# Side-chain choices in a nanobody against a PPC domain-containing protein

The starting design is a 112-residue nanobody that meets its target with all three complementarity-determining loops (CDRs) and part of its framework. The target is a PPC domain-containing protein from Archangium lansinium, possibly just one domain of it. All structures here are computed models, and the binding outcomes are predictions drawn from them, not measurements.

Target sequence: MPSSASWGNTVTLVTGVDGWDDDVTHPFLLNGAALVDLSENVGLKIAVPEGATKLTVTTQGPTGTSRDPGDVDLYILNLKPPSTTKYTCKSEYVGIKQVCTITNPPPGSWYIQTYLTSGTYDVKATYE

Starting nanobody: EVQLVESGGGLVQAGGSLRLSCVASGIDISDDVLAWYRQPPGNERDWVATIYDESTYYADSVKGRFTVSRDNAKNTLYLQMNSLEPEDTATYYCWDEDDGIWGQGTLVTVSS

Modelled complex:
Amino acid sequence: MPSSASWGNTVTLVTGVDGWDDDVTHPFLLNGAALVDLSENVGLKIAVPEGATKLTVTTQGPTGTSRDPGDVDLYILNLKPPSTTKYTCKSEYVGIKQVCTITNPPPGSWYIQTYLTSGTYDVKATYE
Amino acid sequence: EVQLVESGGGLVQAGGSLRLSCVASGIDISDDVLAWYRQPPGNERDWVATIYDESTYYADSVKGRFTVSRDNAKNTLYLQMNSLEPEDTATYYCWDEDDGIWGQGTLVTVSS
């Protein structure tokens, strides 16, 4: 099983197809932090406080340019893991760079799921 | 056609109560994360309450006064608003987070 880099306290990435497991600590991204050099699907969370005016979740390649090779899709949902049919936002454009933006997001745990077809990518989540 | 339709808004005096309804059609909301937002005149939409499964969540400004609930058999979301204050005056919107759908809104006016 591949492993991924992480931030903050004890974090265990949930990988694989729709790999949410109730028995593991789901990793939280700190505000504005990125998890980098991912080579698998991931399930992540970010805790959004009450009063946030915007939540932005992005994927991008290692150089951060439009020329980064690869393909990853991004899905997000508040309070539960997203699926291909249930999500607040998805971004499935060709390539590695994807963006979901939620205006005035509800507080709580926002779940982030990626589906990687090829390449490597970073994921970052920021609220303001 | 998929839509959410709010109703139950109106004019009420401070201290009064109203119950808002949001009826979904074209989708089943039983397993969805559902929320109420409100937009005071001249302001942005603010989050009010969320319900998912058996859990409810409330903005600090409404805790103890508002109760969100749903009736899955009627495919309907409710907001019971008690002890209304003039600051609660707003257009209230229901939102289905899973499907990204907003209702059209229902106006609540609280007079002093």
């Amino acid at each position: 099983m591949p492993s991924s880099a992480s931030w903050g306290n004890t974090v265990t990435l949930v990988t694989g197809v729709d790999g949410w497991d109730d028995d593991v600590t789901h990793p939280f991204l700190l505000n504005g932090a990125a998890l980098v050099d991912l080579s698998e699907n991931v399930g992540l969370k970010i805790a959004v406080p009450e009063g946030a005016t915007k939540l932005t979740v992005t994927t991008q390649g290692p150089t951060g340019t439009s020329r980064d090779p690869g393909d990853v899709d991004l899905y997000i949902l508040n309070l539960k893991p997203p699926s291909t049919t249930k999500y607040t936002c998805k971004s499935e454009y060709v390539g590695i760079k994807q963006v979901c933006t939620i205006t005035n997001p509800p507080p709580g745990s926002w779940y982030i799921q990626t589906y990687l077809t090829s390449g490597t990518y970073d994921v970052k989540a920021t609220y303001e | 056609e998929v839509q959410l339709v709010e109703s139950g808004g109106g004019l009420v005096q401070a201290g009064g109560s109203l119950r808002l309804s949001c009826v979904a059609s074209g989708i089943d909301i039983s397993d969805d994360v559902l929320a109420w937002y409100r937009q005071p005149p001249g302001n942005e939409r603010d989050w009010v309450a969320t319900i998912y499964d058996e859990s409810t969540y409330y903005a600090d400004s409404v805790k103890g006064r508002f109760t969100v609930s749903r009736d899955n058999a009627k495919n309907t979301l409710y907001l019971q608003m008690n002890s209304l204050e003039p600051e609660d005056t707003a257009t209230y919107y229901c939102w289905d987070e899973d499907d990204g759908i907003w209702g059209q809104g229902t106006l609540v006016t609280v007079s002093s």

Numbering runs sequentially along each chain, without an antibody scheme. The binder's Val33, Tyr52 and Tyr57 gather around target Leu79, while its Asp32, Asp98 and Asp99 form salt bridges with target Lys80 or Lys86. Binder Trp47 and Trp95 rest against target Pro106, and framework Tyr37 and Arg45 hydrogen-bond to target Asn104.

Each candidate makes one substitution in the best design so far and is compared with that design.

## 1. E97Y

Binder Glu97, in CDR3, lies against target Asn78 and hydrogen-bonds through its backbone to target Thr88. Tyrosine here is predicted to weaken binding greatly. The model cannot place this candidate reliably, perhaps because the rigid ring does not fit.

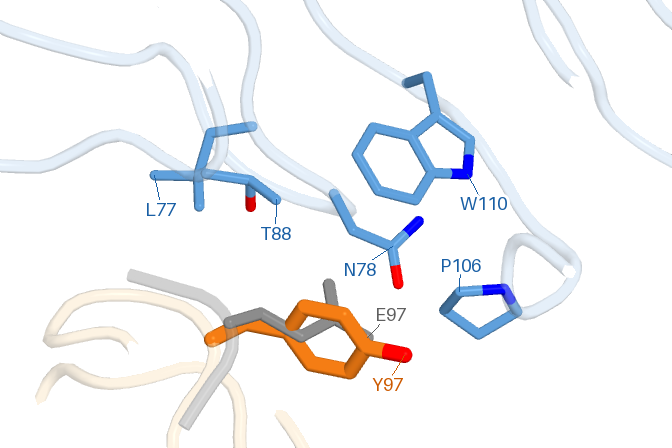
E97Y with target Asn78, Thr88 and Trp110, showing the old side chain in gray, the new in orange and target residues in blue. Only one of the repeated predictions is pictured each time, with dashes for its possible hydrogen bonds; only those that persist from model to model count as bonds in the text.

## 2. D28I

Isoleucine replaces CDR1 Asp28, which only grazes target Lys86. Predicted binding is essentially unchanged, so the starting design stays. Ile28 makes no lasting target contact, suggesting that this position is peripheral.

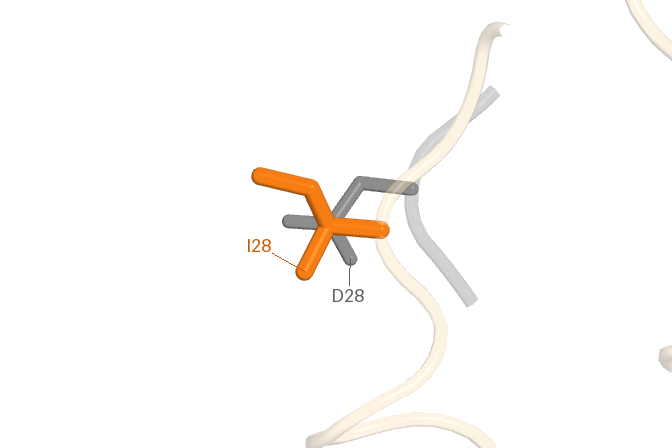
D28I, with no target residue near enough to draw.

## 3. D32P

CDR1 Asp32, a salt-bridge partner of target Lys86, becomes proline. The substitution is expected to hurt, and no dependable binding arrangement emerges. Proline removes the charge and restricts the backbone, and either could be responsible.

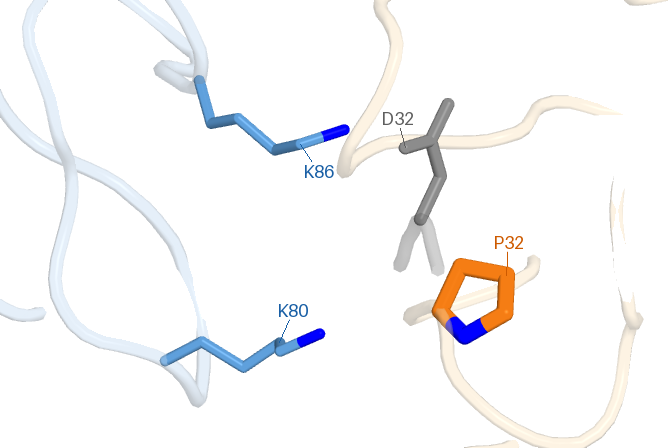
D32P beside target Lys80 and Lys86.

## 4. E97N

Asparagine, shorter and neutral, replaces binder Glu97 against target Asn78 and Thr88. This is predicted to strengthen binding, and E97N is carried forward. Asn97 keeps the earlier contacts and adds a side-chain hydrogen bond to Thr88. The gain may come from that bond or from removing a charge that is costly to shield from water.

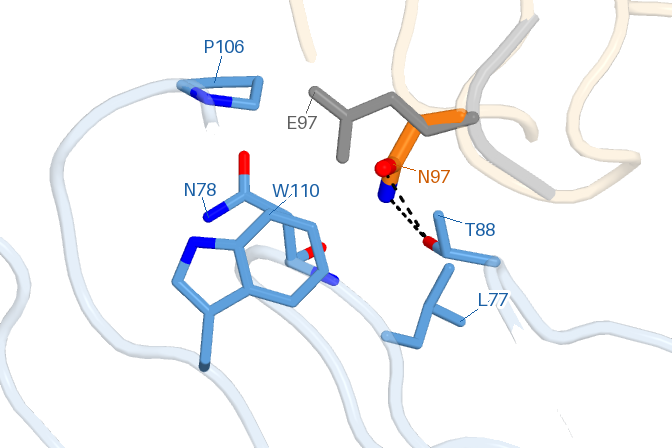
E97N among target Asn78, Thr88, Pro106 and Trp110.

## 5. Y52D

In CDR2, Tyr52 rests against target Leu79 and Lys80. Changing it to aspartate is predicted to diminish binding sharply. The candidate's placement becomes uncertain. An acid near a lysine might look attractive, but it probably cannot replace a broad ring covering the leucine and the lysine's hydrocarbon stem.

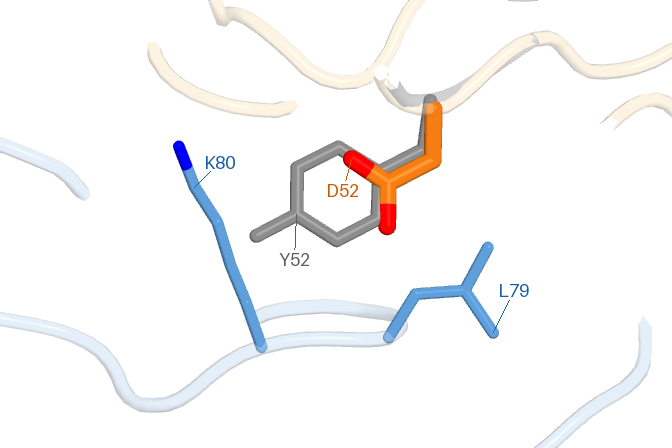
Y52D laid onto the earlier design's pose, with target Leu79 and Lys80.

## 6. D32W

This candidate puts tryptophan in place of binder Asp32, which pairs with target Lys86. Binding is predicted to weaken severely. Trp32 only brushes target Lys80 and Lys86. Binder Asp99 also loses its salt bridge to Lys86, and binder Asp60 its hydrogen bond to target Glu50. Taken with the proline result, this suggests that a small acid suits position 32.

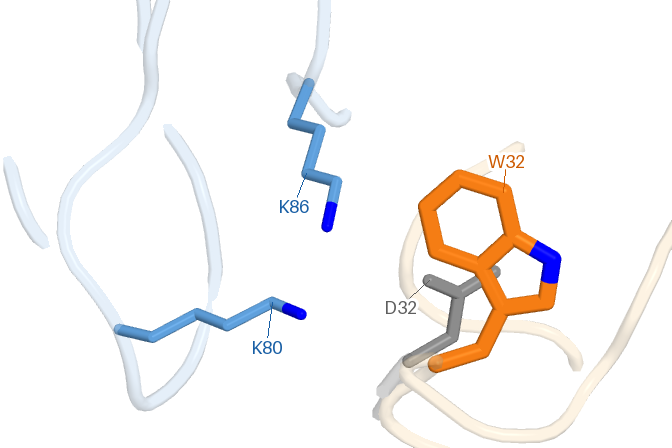
D32W near target Lys80 and Lys86.

## 7. D98G

CDR3 Asp98 contacts target Leu77 and Lys86, forms a salt bridge with target Lys80, and bonds backbone to backbone with target Tyr87. Substituting glycine is expected to hurt. Only the backbone hydrogen bond survives, so the lost charge and packing probably matter, though added flexibility may contribute.

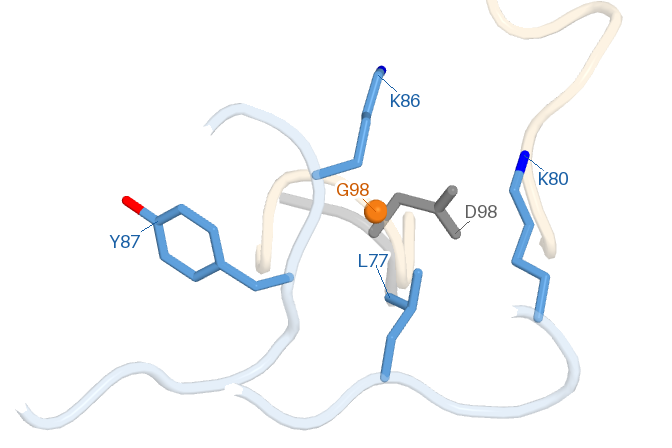
D98G with target Leu77, Lys80, Lys86 and Tyr87.

## 8. V33Y

Tyrosine replaces CDR1 Val33, which nestles against target Leu79 and Lys80. The change is predicted to diminish binding greatly. Modeling yields no trustworthy complex, plausibly because the ring needs more room than the valine site offers.

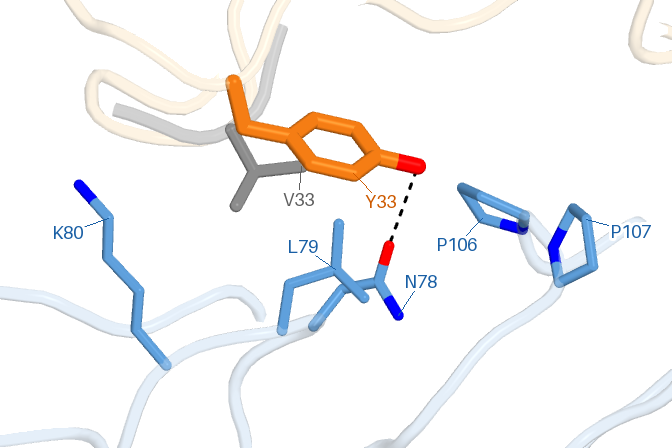
V33Y beside target Asn78, Leu79 and Lys80.

## 9. G100S

CDR3 Gly100 has only faint contact with target Tyr87 and Thr88. Serine here is predicted to boost binding, and G100S joins E97N in the best design so far. Ser100 sits against Thr88 and hydrogen-bonds to its backbone. A small hydroxyl seems well suited to reaching this polar part of the target's main chain.

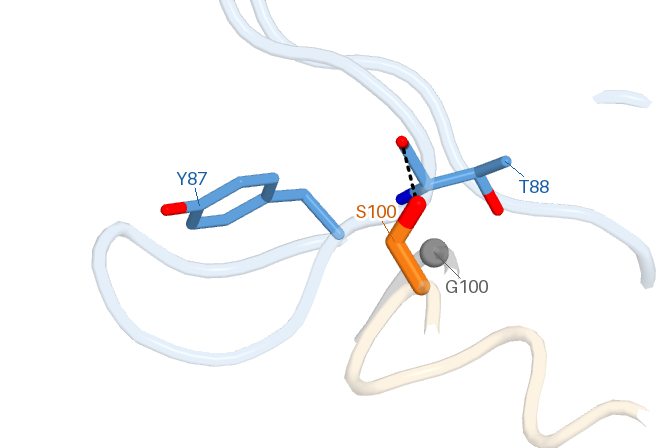
G100S next to target Tyr87 and Thr88.

## 10. N97D

In the best design so far, binder Asn97 now shows just its backbone hydrogen bond to target Thr88. Aspartate, similar in shape but charged, is expected to hurt considerably. Yet Asp97 keeps that bond, touches target Leu77, and adds hydrogen bonds to Thr88 and the backbone of target Asn78. These contacts do not explain the result. A penalty for burying negative charge would fit both this and the gain from E97N.

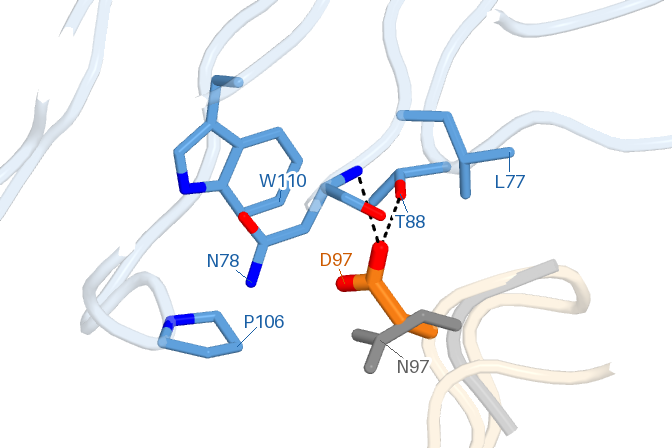
N97D with target Leu77, Asn78 and Thr88.

## 11. T50R

CDR2 Thr50, which skims target Leu79 and Pro106, becomes arginine. This is predicted to weaken binding markedly, and the model finds no convincing fit. A long, charged side chain may crowd these nonpolar neighbors: light contact need not mean spare room.

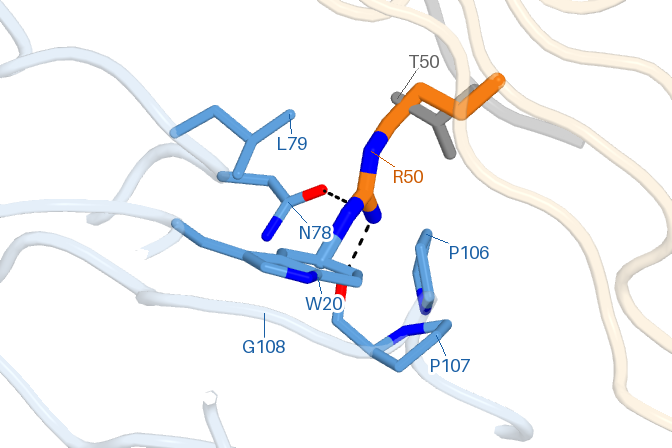
T50R with target Trp20, Leu79, Pro106 and Pro107.

## 12. D99G

Glycine replaces CDR3 Asp99, another salt-bridge partner of target Lys86. Binding is predicted to stay about level, and Asp99 is retained. Gly99 loses the bridge and scarcely reaches target Tyr87. The bridge may be dispensable because binder Asp32 can pair with the same lysine.

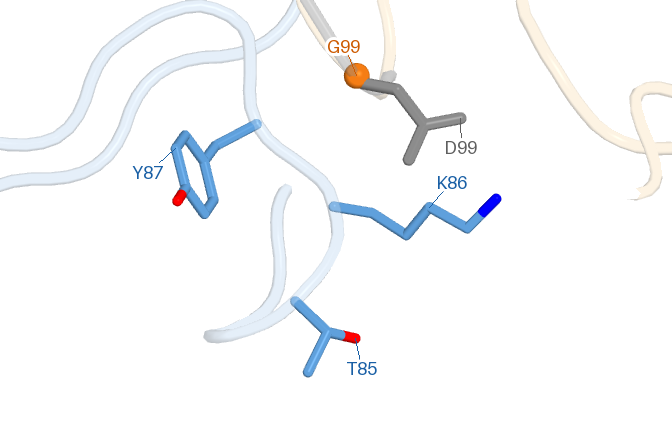
D99G near target Thr85, Lys86 and Tyr87.

## 13. Y58R

CDR2 Tyr58 makes marginal contact with target Glu50. An arginine here is expected neither to help nor to hurt, and is not adopted. Arg58 finds no consistent partner on the target, so a nearby opposite charge is apparently not enough to create a salt bridge.

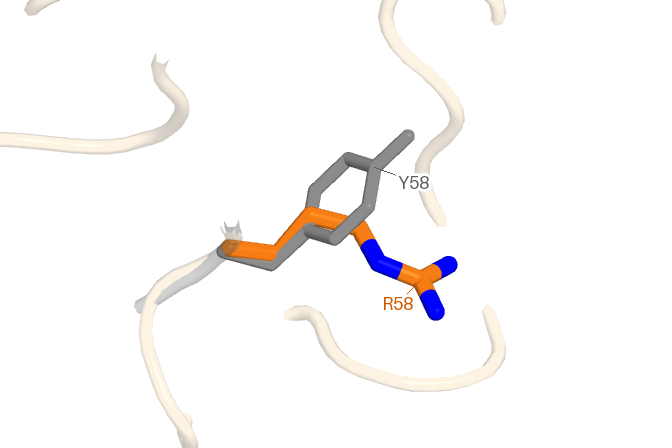
Y58R, with no target residue within drawing distance.

## 14. V33I

Binder Val33, against target Leu79 and Lys80, grows by one carbon to isoleucine. The substitution is predicted to diminish binding steeply. Ile33 still touches both residues, but binder Asp98 loses its packing against target Leu77 and Lys86. Even a little extra bulk may disturb how the neighboring loop sits.

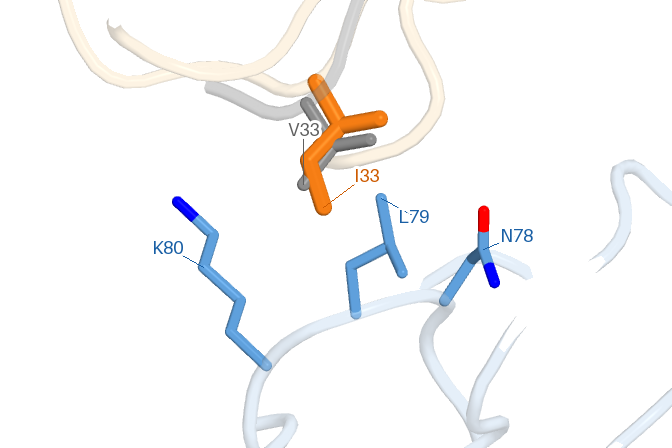
V33I with target Asn78, Leu79 and Lys80.

## 15. A59G

Glycine replaces CDR2 Ala59, which lies at the fringe of target Glu50. No appreciable change in binding is predicted, so alanine stays. Gly59 remains just as marginal, and although binder Tyr37 gains packing against target Asn104, that seems to count for little overall.

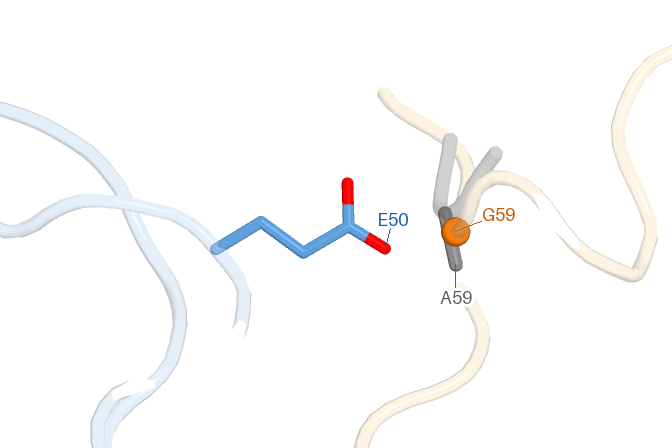
A59G beside target Glu50.

## 16. V33H

Histidine takes the place of binder Val33 next to target Leu79 and Lys80. It is expected to hurt badly, and leaves the binding arrangement unresolved. Tyrosine, isoleucine and histidine differ in chemistry but are all larger than valine, which points to size as the constraint.

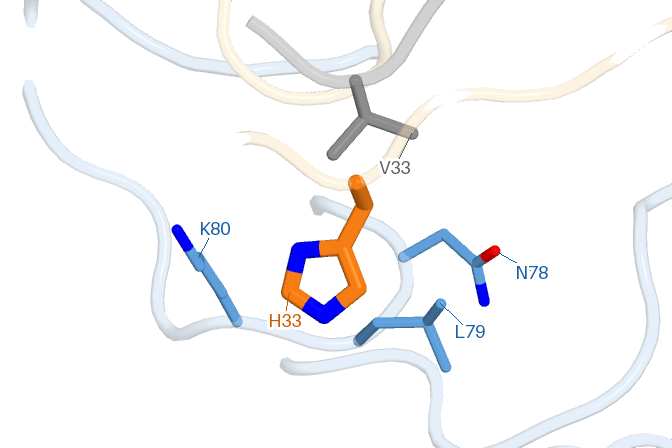
V33H near target Asn78, Leu79 and Lys80.

## 17. N97L

Binder Asn97, whose backbone bonds to target Thr88, becomes leucine. This candidate is predicted to strengthen binding and becomes the best design so far. Leu97 fits against target Asn78, Pro106 and Trp110, keeps the bond to Thr88 and adds a backbone-to-backbone bond with it. Binder Val33 also gains contact with Asn78. The site appears to be a partly hydrophobic pocket that leucine fills without tyrosine's bulk.

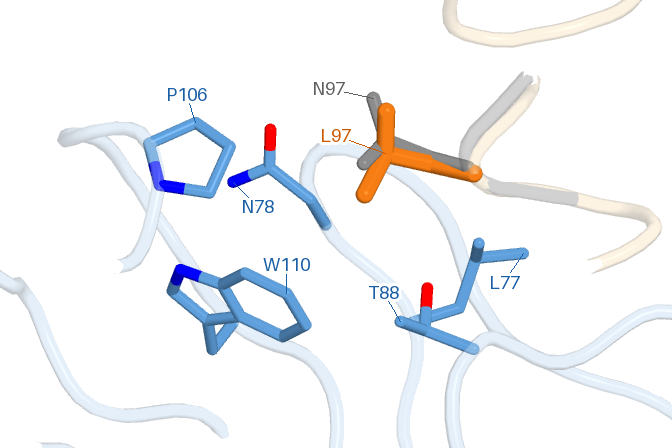
N97L among target Asn78, Thr88, Pro106 and Trp110.

## 18. S100I

Isoleucine replaces binder Ser100, which touches target Thr88 and bonds to its backbone. The change is predicted to weaken binding, so serine stays. Ile100 lies against target Tyr87 and Thr88 but has no hydroxyl for that bond. Binder Val33 also loses contact with target Asn78, and framework Glu44 loses a hydrogen bond to target Asn104. The added nonpolar contact apparently does not repay these losses.

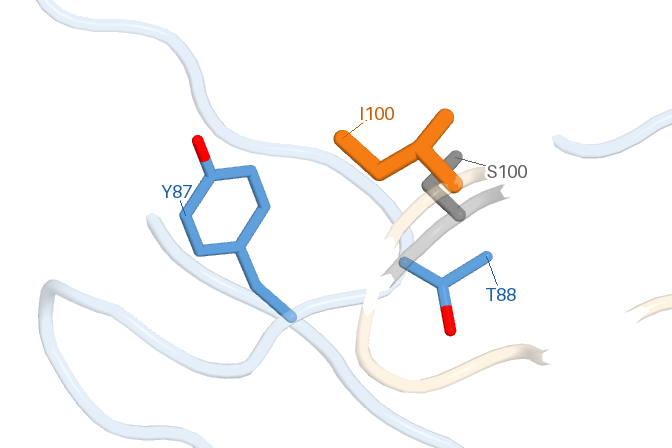
S100I next to target Tyr87 and Thr88.

## What this target wants from a binder

The best design overall is candidate 17, which differs from the start by E97L and G100S and is predicted to bind much more strongly.

Final nanobody: EVQLVESGGGLVQAGGSLRLSCVASGIDISDDVLAWYRQPPGNERDWVATIYDESTYYADSVKGRFTVSRDNAKNTLYLQMNSLEPEDTATYYCWDLDDSIWGQGTLVTVSS

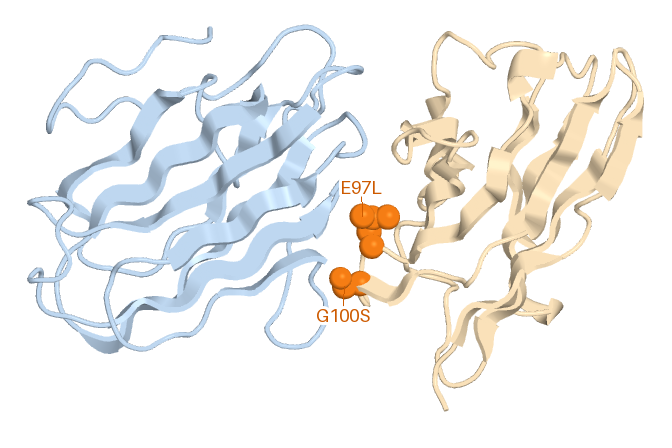
The final complex, with the target pale blue, the binder pale orange and the side chains from E97L and G100S as orange spheres.

The predictions favor a CDR3 that combines hydrophobic fit with backbone hydrogen bonds to target Tyr87 and Thr88. Among the residues tried, binder position 97 does best with leucine, facing target Pro106 and Trp110, and position 100 with a small hydroxyl. They also favor aspartates at binder positions 32 and 98, paired with target Lys86 and Lys80, whereas the acid at binder position 99 appears optional.

Around target Leu79, the preferred binder residues are a compact valine at 33 and an aromatic tyrosine at 52. The binder's Tyr37, Trp47 and Trp95 cover target Pro106 in the confidently modeled final interface, although no substitution tests them. Binder positions 28, 58 and 59 tolerate the changes tried, without predicted benefit.

The predictions argue against enlarging binder residue 33, placing arginine at 50, putting an acid or a bulky ring at 97, or trading away the ring at 52, the acids at 32 and 98, or the hydroxyl at 100.